# A minibinder on the strands of a DUF6504 protein

The surface this binder covered was mostly β-strand, a patch of valines and isoleucines bordered by arginines, histidines and glutamines. It belongs to a DUF6504 domain-containing protein from Nocardiopsaceae. All structures and binding changes here were predicted by computer, not observed in experiments.

Target sequence: MAGRDYGVPVQVWDHYGRPTRFAWQGRIHVVQQILDHWVTVREDYSGNGKRPERVFWRVRAGVGAGLGLYELRYDSTTEDWLLARTG

Starting 66-residue binder: MRISREEAYEEIRELLEENPGVTLSEEDFEALANAYYSYSRIDPEIDDDFAKVLFDTYAEYFSARN

Modelled complex:
């Protein structure tokens, strides 16, 4: 059963975990400003000895005048990125 | 440790000097330098390699607008 997601999968290019651009709705969005960054850690009994981390980035991104506000999430257990919200 | 905004601008200016085939408008230069500065405020472990990554990204996506 498809679960509820806070966002949609996105392709993100990063350098050592720092997002520099992402593809969304058929367009490249270049990060032009990092507004915030935080990490949450949850214990997971199914992953004994592992601590799943979710890394969040709030950014302003786009190309030229098309800047928007975005929140990206990286999940260390699934190794994927979500676009968690748009502003 | 955070770099100053002026130091971020200086690093980007040095990259432009090292790469004379790349031309950025003053607006795009300022956007790139401000972007680099914003990463530095959040991540004290960024370094010259990361500045180059941002520079190359901007050269690809903003230089082509000229």
């Amino acid at each position: 059963m498809a679960g509820r997601d806070y966002g949609v999968p996105v392709q993100v290019w990063d350098h050592y975990g720092r997002p520099t651009r992402f593809a969304w709705q058929g367009r490249i969005h270049v990060v032009q400003q990092i507004l915030d960054h935080w990490v949450t850690v949850r214990e997971d009994y199914s992953g004994n000895g592992k601590r799943p981390e979710r890394v969040f980035w709030r950014v302003r991104a786009g190309v030229g005048a098309g800047l928007g506000l975005y929140e990206l999430r990286y999940d260390s257990t699934t190794e994927d990125w979500l676009l968690a919200r748009t502003g | 440790m955070r770099i100053s905004r002026e130091e971020a601008y200086e690093e980007i200016r040095e990259l432009l000097e090292e790469n004379p085939g790349v031309t950025l408008s003053e607006e795009d230069f300022e956007a790139l330098a401000n972007a680099y500065y914003s990463y530095s405020r959040i991540d004290p472990e960024i370094d010259d390699d990361f500045a180059k990554v941002l520079f190359d990204t901007y050269a690809e996506y903003f230089s082509a607008r000229n």

The binder's second helix lay along target Q32, Q33 and I34, the following loop met target R18, and the third helix ran from target H15 to V30 and V63. Each trial made substitutions in the best design so far, called the template.

## Hydrogen bonds to the target backbone

Trial 1 introduced Y39F/Y58F/F62Y/R65S, which would likely make the binder hold the target less well. Binder Y39 and Y58 had hydrogen-bonded to the backbone of target P19 and V31, respectively. Phenylalanine still packed but lacked the hydroxyl, and a new bond from binder Y62 to target Q32 apparently did not compensate.

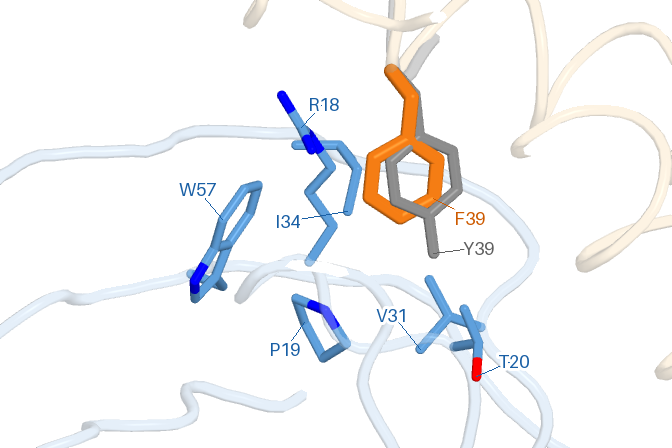
Y39F beside target R18, P19, V31, I34 and W57, with the old side chain gray, the new one orange and target residues blue. Dashes in these pictures mark polar contacts in a single prediction; the text counts only contacts that most of the models share.

In trial 2, S38N/R41T/R65K seemed highly unfavorable to predicted binding, and no reliable pose emerged. Of the replaced residues, only S38 had been firmly engaged, hydrogen-bonding to the backbone of target I34. Asparagine may have been too large there.

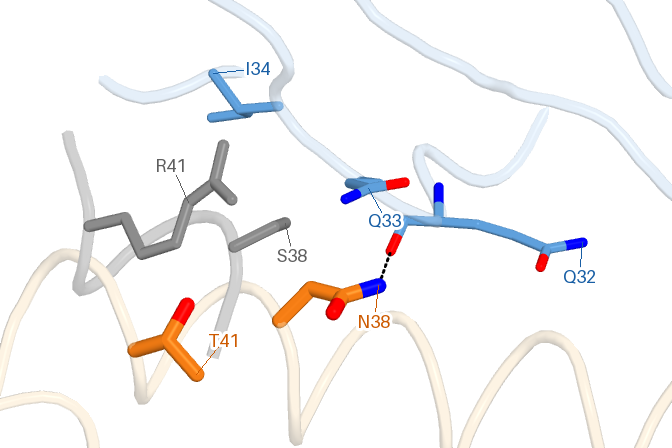
S38N/R41T near target Q32, Q33 and I34.

Predicted affinity for trial 3, Y39F/V53H/Y58L, fell sharply, and the binder could not be placed with confidence. Both tyrosine hydroxyls were gone again, while a polar histidine replaced the valine resting on target H15.

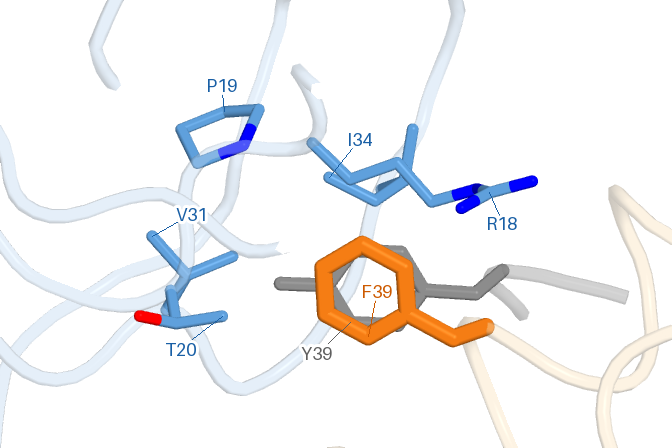
Y39F with target R18, P19, T20, V31 and I34.

## Around target R18 and H15

Given D43N/E45L/I46F/L54V in trial 4, the binder would likely bind far worse. Its pose was uncertain, but neutral asparagine could not reproduce the salt bridge from D43 to target R18. The side chains packing on target R18 and T20 also changed size.

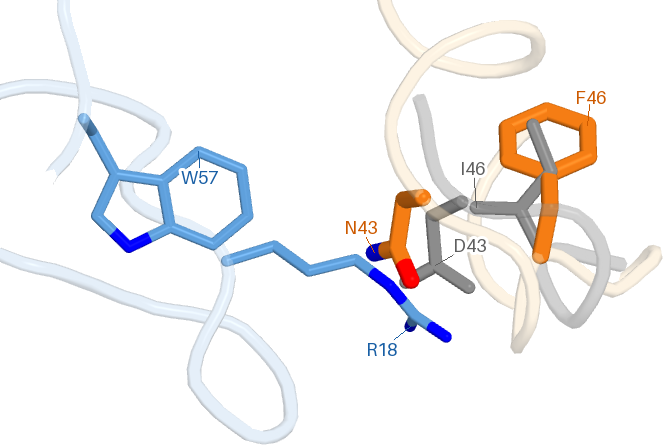
D43N/I46F, laid onto the template's pose, near target R18 and W57.

Trial 5's S38N/E45D/F50W/Y61I appeared to be a major setback for predicted binding, leaving no dependable pose. Binder F50 had fitted against target H15, R18 and T20, where tryptophan might be crowded. The serine and tyrosine that bonded to target I34 and R21 were also replaced.

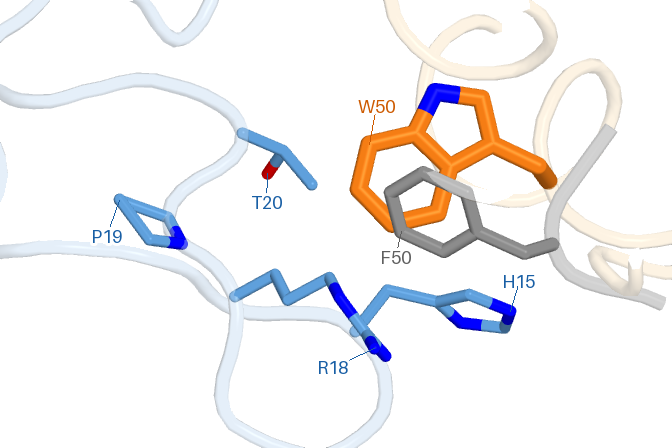
F50W among target H15, R18, P19 and T20.

With I42Y/E45W/F50N in trial 6, computed affinity dropped steeply and the placement was again uncertain. Tyrosine may have overfilled the space beside target I34 and H37, while asparagine offered little of F50's nonpolar surface.

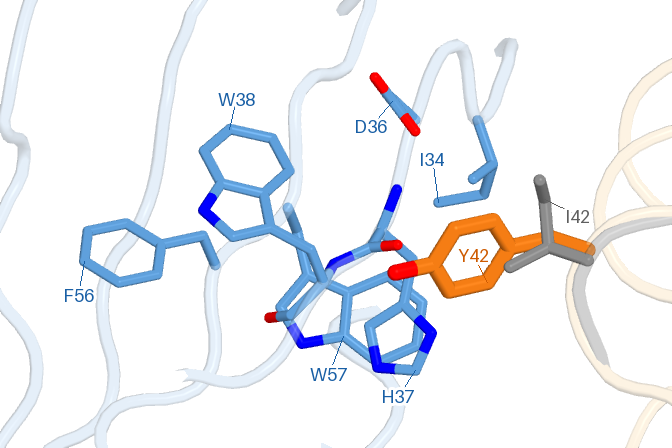
I42Y, overlaid on the template's pose, beside target I34, H37 and W57.

## The hydrophobic middle and its rim

Trial 7 made Y39A/Y58Q/E60A, which would likely weaken binding greatly. The binder took a different pose, with A39 only grazing target V30 and V31, and Q58 bonding to the backbone of target I28. Losing both rings probably removed the packing that set its position.

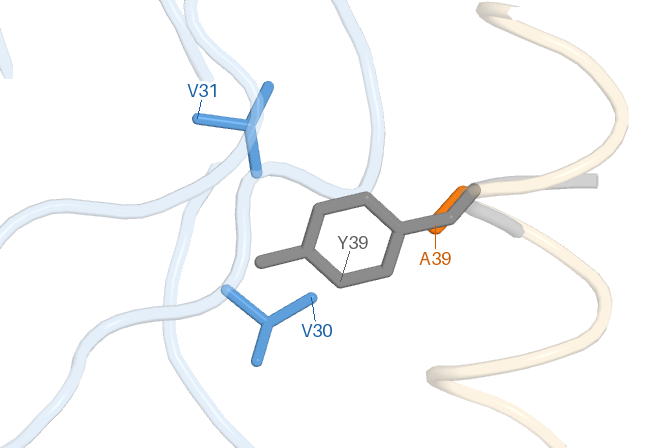
Y39A near target V30 and V31, with the old binder laid onto the new pose.

In trial 8, Y39F/R41A/Y61L looked strongly unfavorable in the prediction. Binder F39 lost the bond to target P19, and L61 kept target V30 but gave up R21 and I28. Binder E60 gained a salt bridge to target R21, evidently too little to offset this.

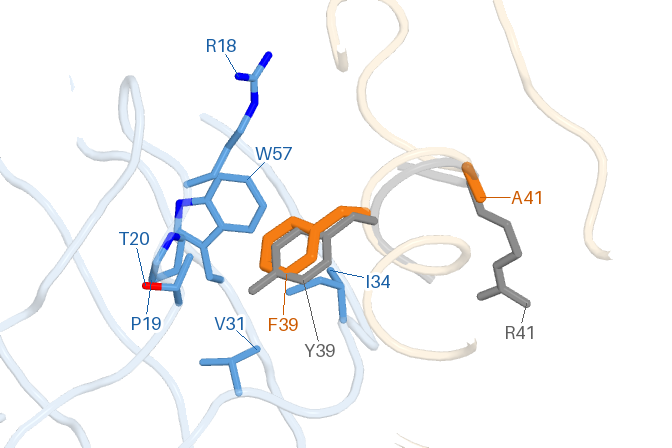
Y39F/R41A with target R18, P19, V31, I34 and W57.

Predicted affinity for trial 9, A35D/S38L/Y39F/D43Q, went far down. Positions 35, 38 and 39 all moved onto target V63 in a new pose, and the salt bridge to target R18 vanished. Removing several polar anchors together may have freed the helix to move.

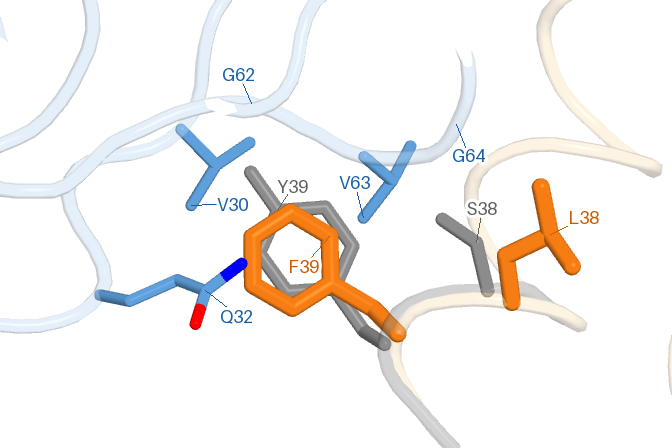
Y39F/S38L near target V30, Q32 and V63, with the old binder laid onto the new pose.

With A31N/R41L/D49G/Y61W, the binder of trial 10 was expected to bind worse. Its W61 kept the packing on target R21, I28 and V30 but lost the hydrogen bond to R21, while its N31 gained one to target Q32. Glycine may also have loosened the third helix.

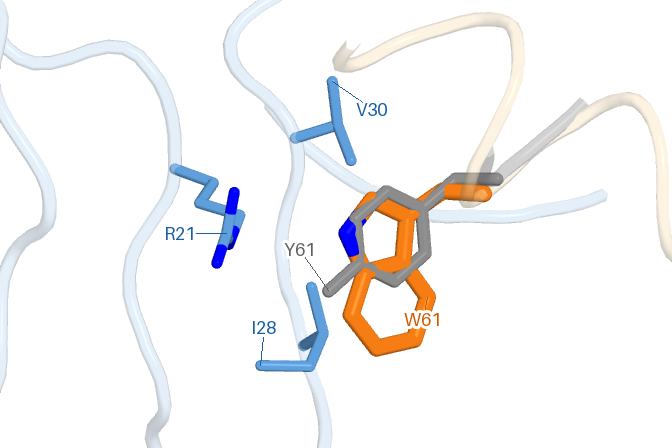
Y61W against target R21, I28 and V30.

## The margins and the groove by target I34

Trial 11's A31K/E45Q/R65E seemed very harmful to modelled binding, and no pose was trustworthy. The original residues had only brushed target Q32, R18 and G64, so the contacts do not explain so large a loss.

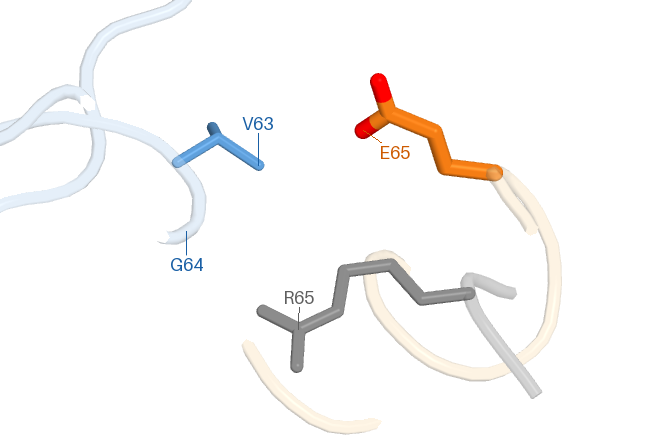
R65E, laid onto the template's pose, near target V63 and G64.

Predicted affinity rose in trial 12 with D28Y/I42V/I46V. Binder V42 still packed on target I34 and H37, V46 still packed on target R18, and Y28 lightly touched target Q32 and G64. Smaller side chains may have fitted more comfortably, though such similar contacts leave the cause open. This variant became the template.

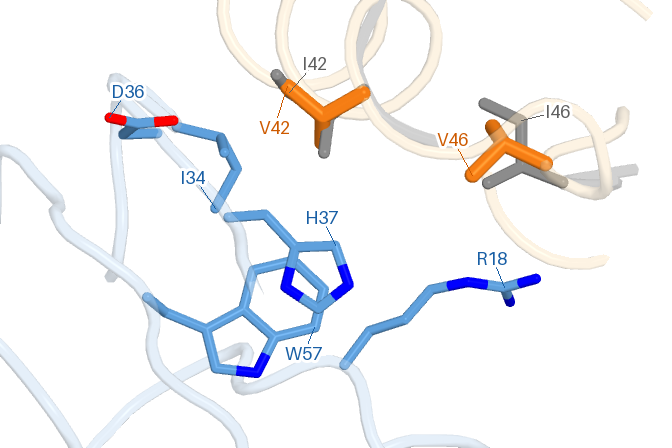
I42V/I46V beside target R18, I34 and H37.

Adding S4T/Y39F/V42I/V53L in trial 13 would likely leave binding much weaker, and the pose became unreliable. Isoleucine at 42 had been compatible with the starting pose, which casts more suspicion on the missing Y39 hydroxyl or the larger residue facing target H15.

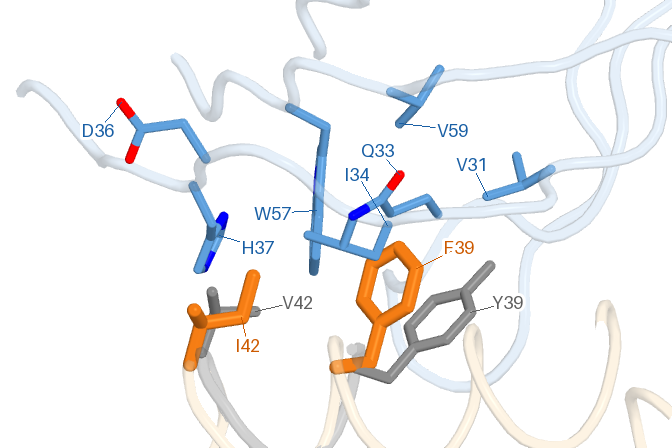
Y39F/V42I, overlaid on the template's pose, with target V31, I34, H37 and W57.

## Facing target R21

In trial 14, Y36F/S40T/D48L/Y61E appeared favorable to predicted binding. Only position 61 was in steady contact with the target. Glutamate replaced tyrosine's hydrogen bond to target R21 with a salt bridge and still packed on target I28 and V30. Binder E60 also paired with that arginine, and T57 packed against it. Charge pairing is a plausible cause, although the other substitutions may have contributed. All four were carried into the new template.

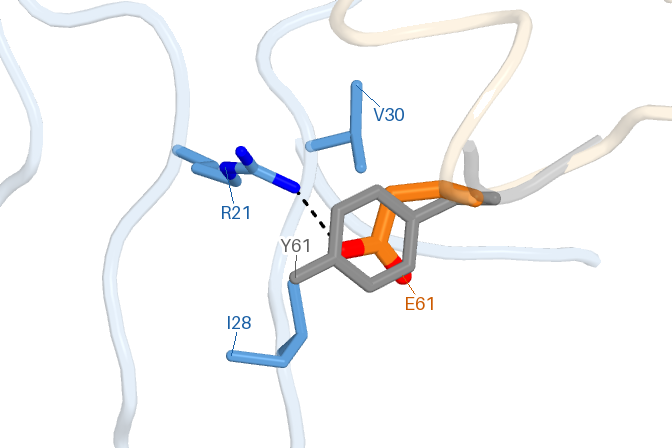
Y61E next to target R21, I28 and V30.

Computed affinity for trial 15, Y39F/E45V/E61K, plunged, with no convincing pose. Lysine put a positive charge where glutamate had paired with target R21, probably causing repulsion, and position 39 again lacked its hydroxyl.

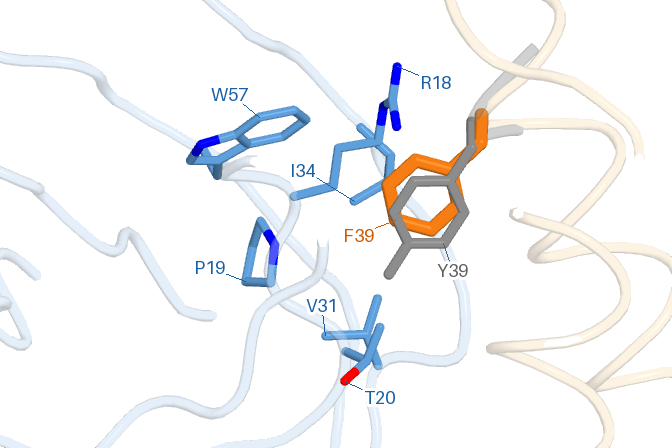
Y39F, laid onto the template's pose, near target R18, P19, V31 and I34.

## Across the strands from target H15 to V31

Given Y39W/V46S/L54E in trial 16, the binder would likely bind far less tightly. The pose shifted, with W39 leaving target V31 and I34 for H15 and Y16, and S46 losing target R18. Binder E54 formed a salt bridge with target R21, but the second helix lost much of its original packing, perhaps because tryptophan did not fit.

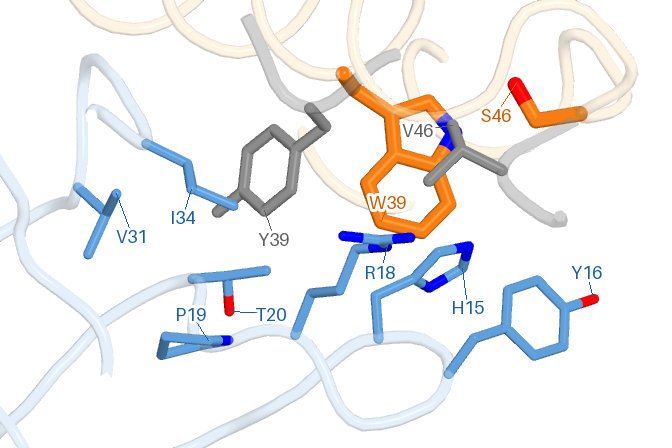
Y39W/V46S with target H15, Y16, R18, V31 and I34.

Trial 17's A31N/V53N/Y58M/E60Y seemed deeply unfavorable to predicted binding. Binder N53 stayed on target H15, which gained a hydrogen bond from binder D49, and M58 stayed on target V30. However, the backbone bond to target V31 and E60's salt bridge to target R21 were lost, suggesting that packing alone was insufficient.

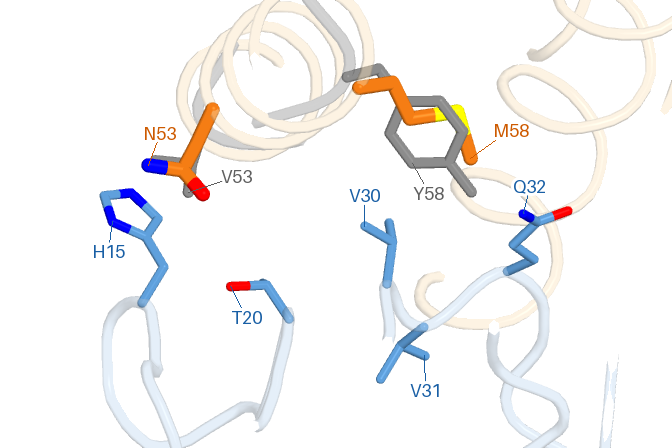
Y58M/V53N near target H15, V30 and V31.

Predicted affinity for trial 18, Y39R/V42D/E61N/F62M, fell a long way as the pose shifted. Binder R39 sat near the like-charged target R18, D42 lost valine's packing, N61 made no salt bridge, and M62 left target V30 and V63. Both charge and hydrophobic fit seem to have suffered.

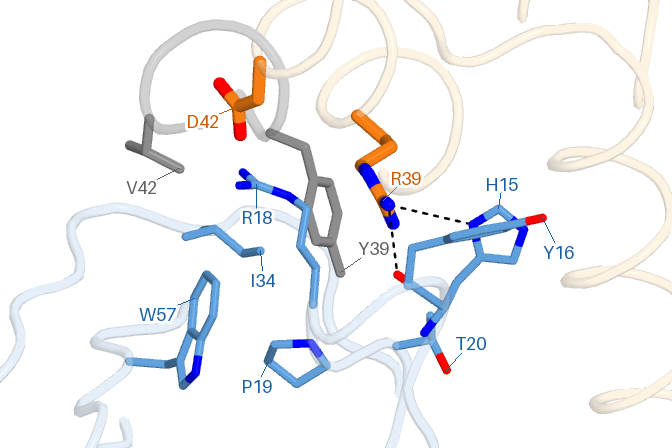
Y39R/V42D beside target H15, R18 and I34.

## What this surface wants

The best design came from trial 14 and carried D28Y/Y36F/S40T/I42V/I46V/D48L/Y61E. It was predicted to bind far better than the start, with a confidently modelled interface.

Final sequence: MRISREEAYEEIRELLEENPGVTLSEEYFEALANAFYSYTRVDPEVDLDFAKVLFDTYAEEFSARN

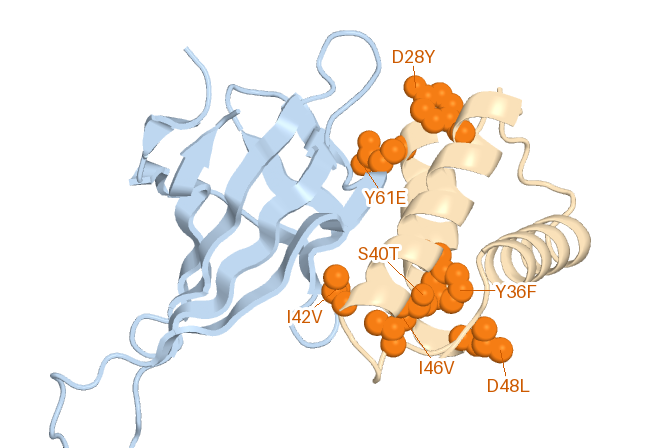
The final complex, with the target pale blue, the binder pale orange and side chains that differ from the start as orange spheres.

The predictions favored tyrosines at binder positions 39 and 58, which combined hydrophobic packing with hydrogen bonds to the backbone of target P19 and V31, and a small serine at 38 bonding to the backbone of target I34. Every variant replacing one of these did worse, though always alongside other substitutions.

They also favored acidic partners for the target's arginines: aspartate at 43 for R18, and glutamates at 60 and 61 for R21. Compact valines suited 42 and 46, while binder F50, V53, L54 and F62 supplied nonpolar cover for target H15, T20, V30 and V63.

The changes to avoid, by these predictions, were removing the backbone-binding hydroxyls, placing positive charge beside the arginines, and putting bulkier or polar residues at 42, 46, 50 and 53. New contacts elsewhere did not make up for lost anchors.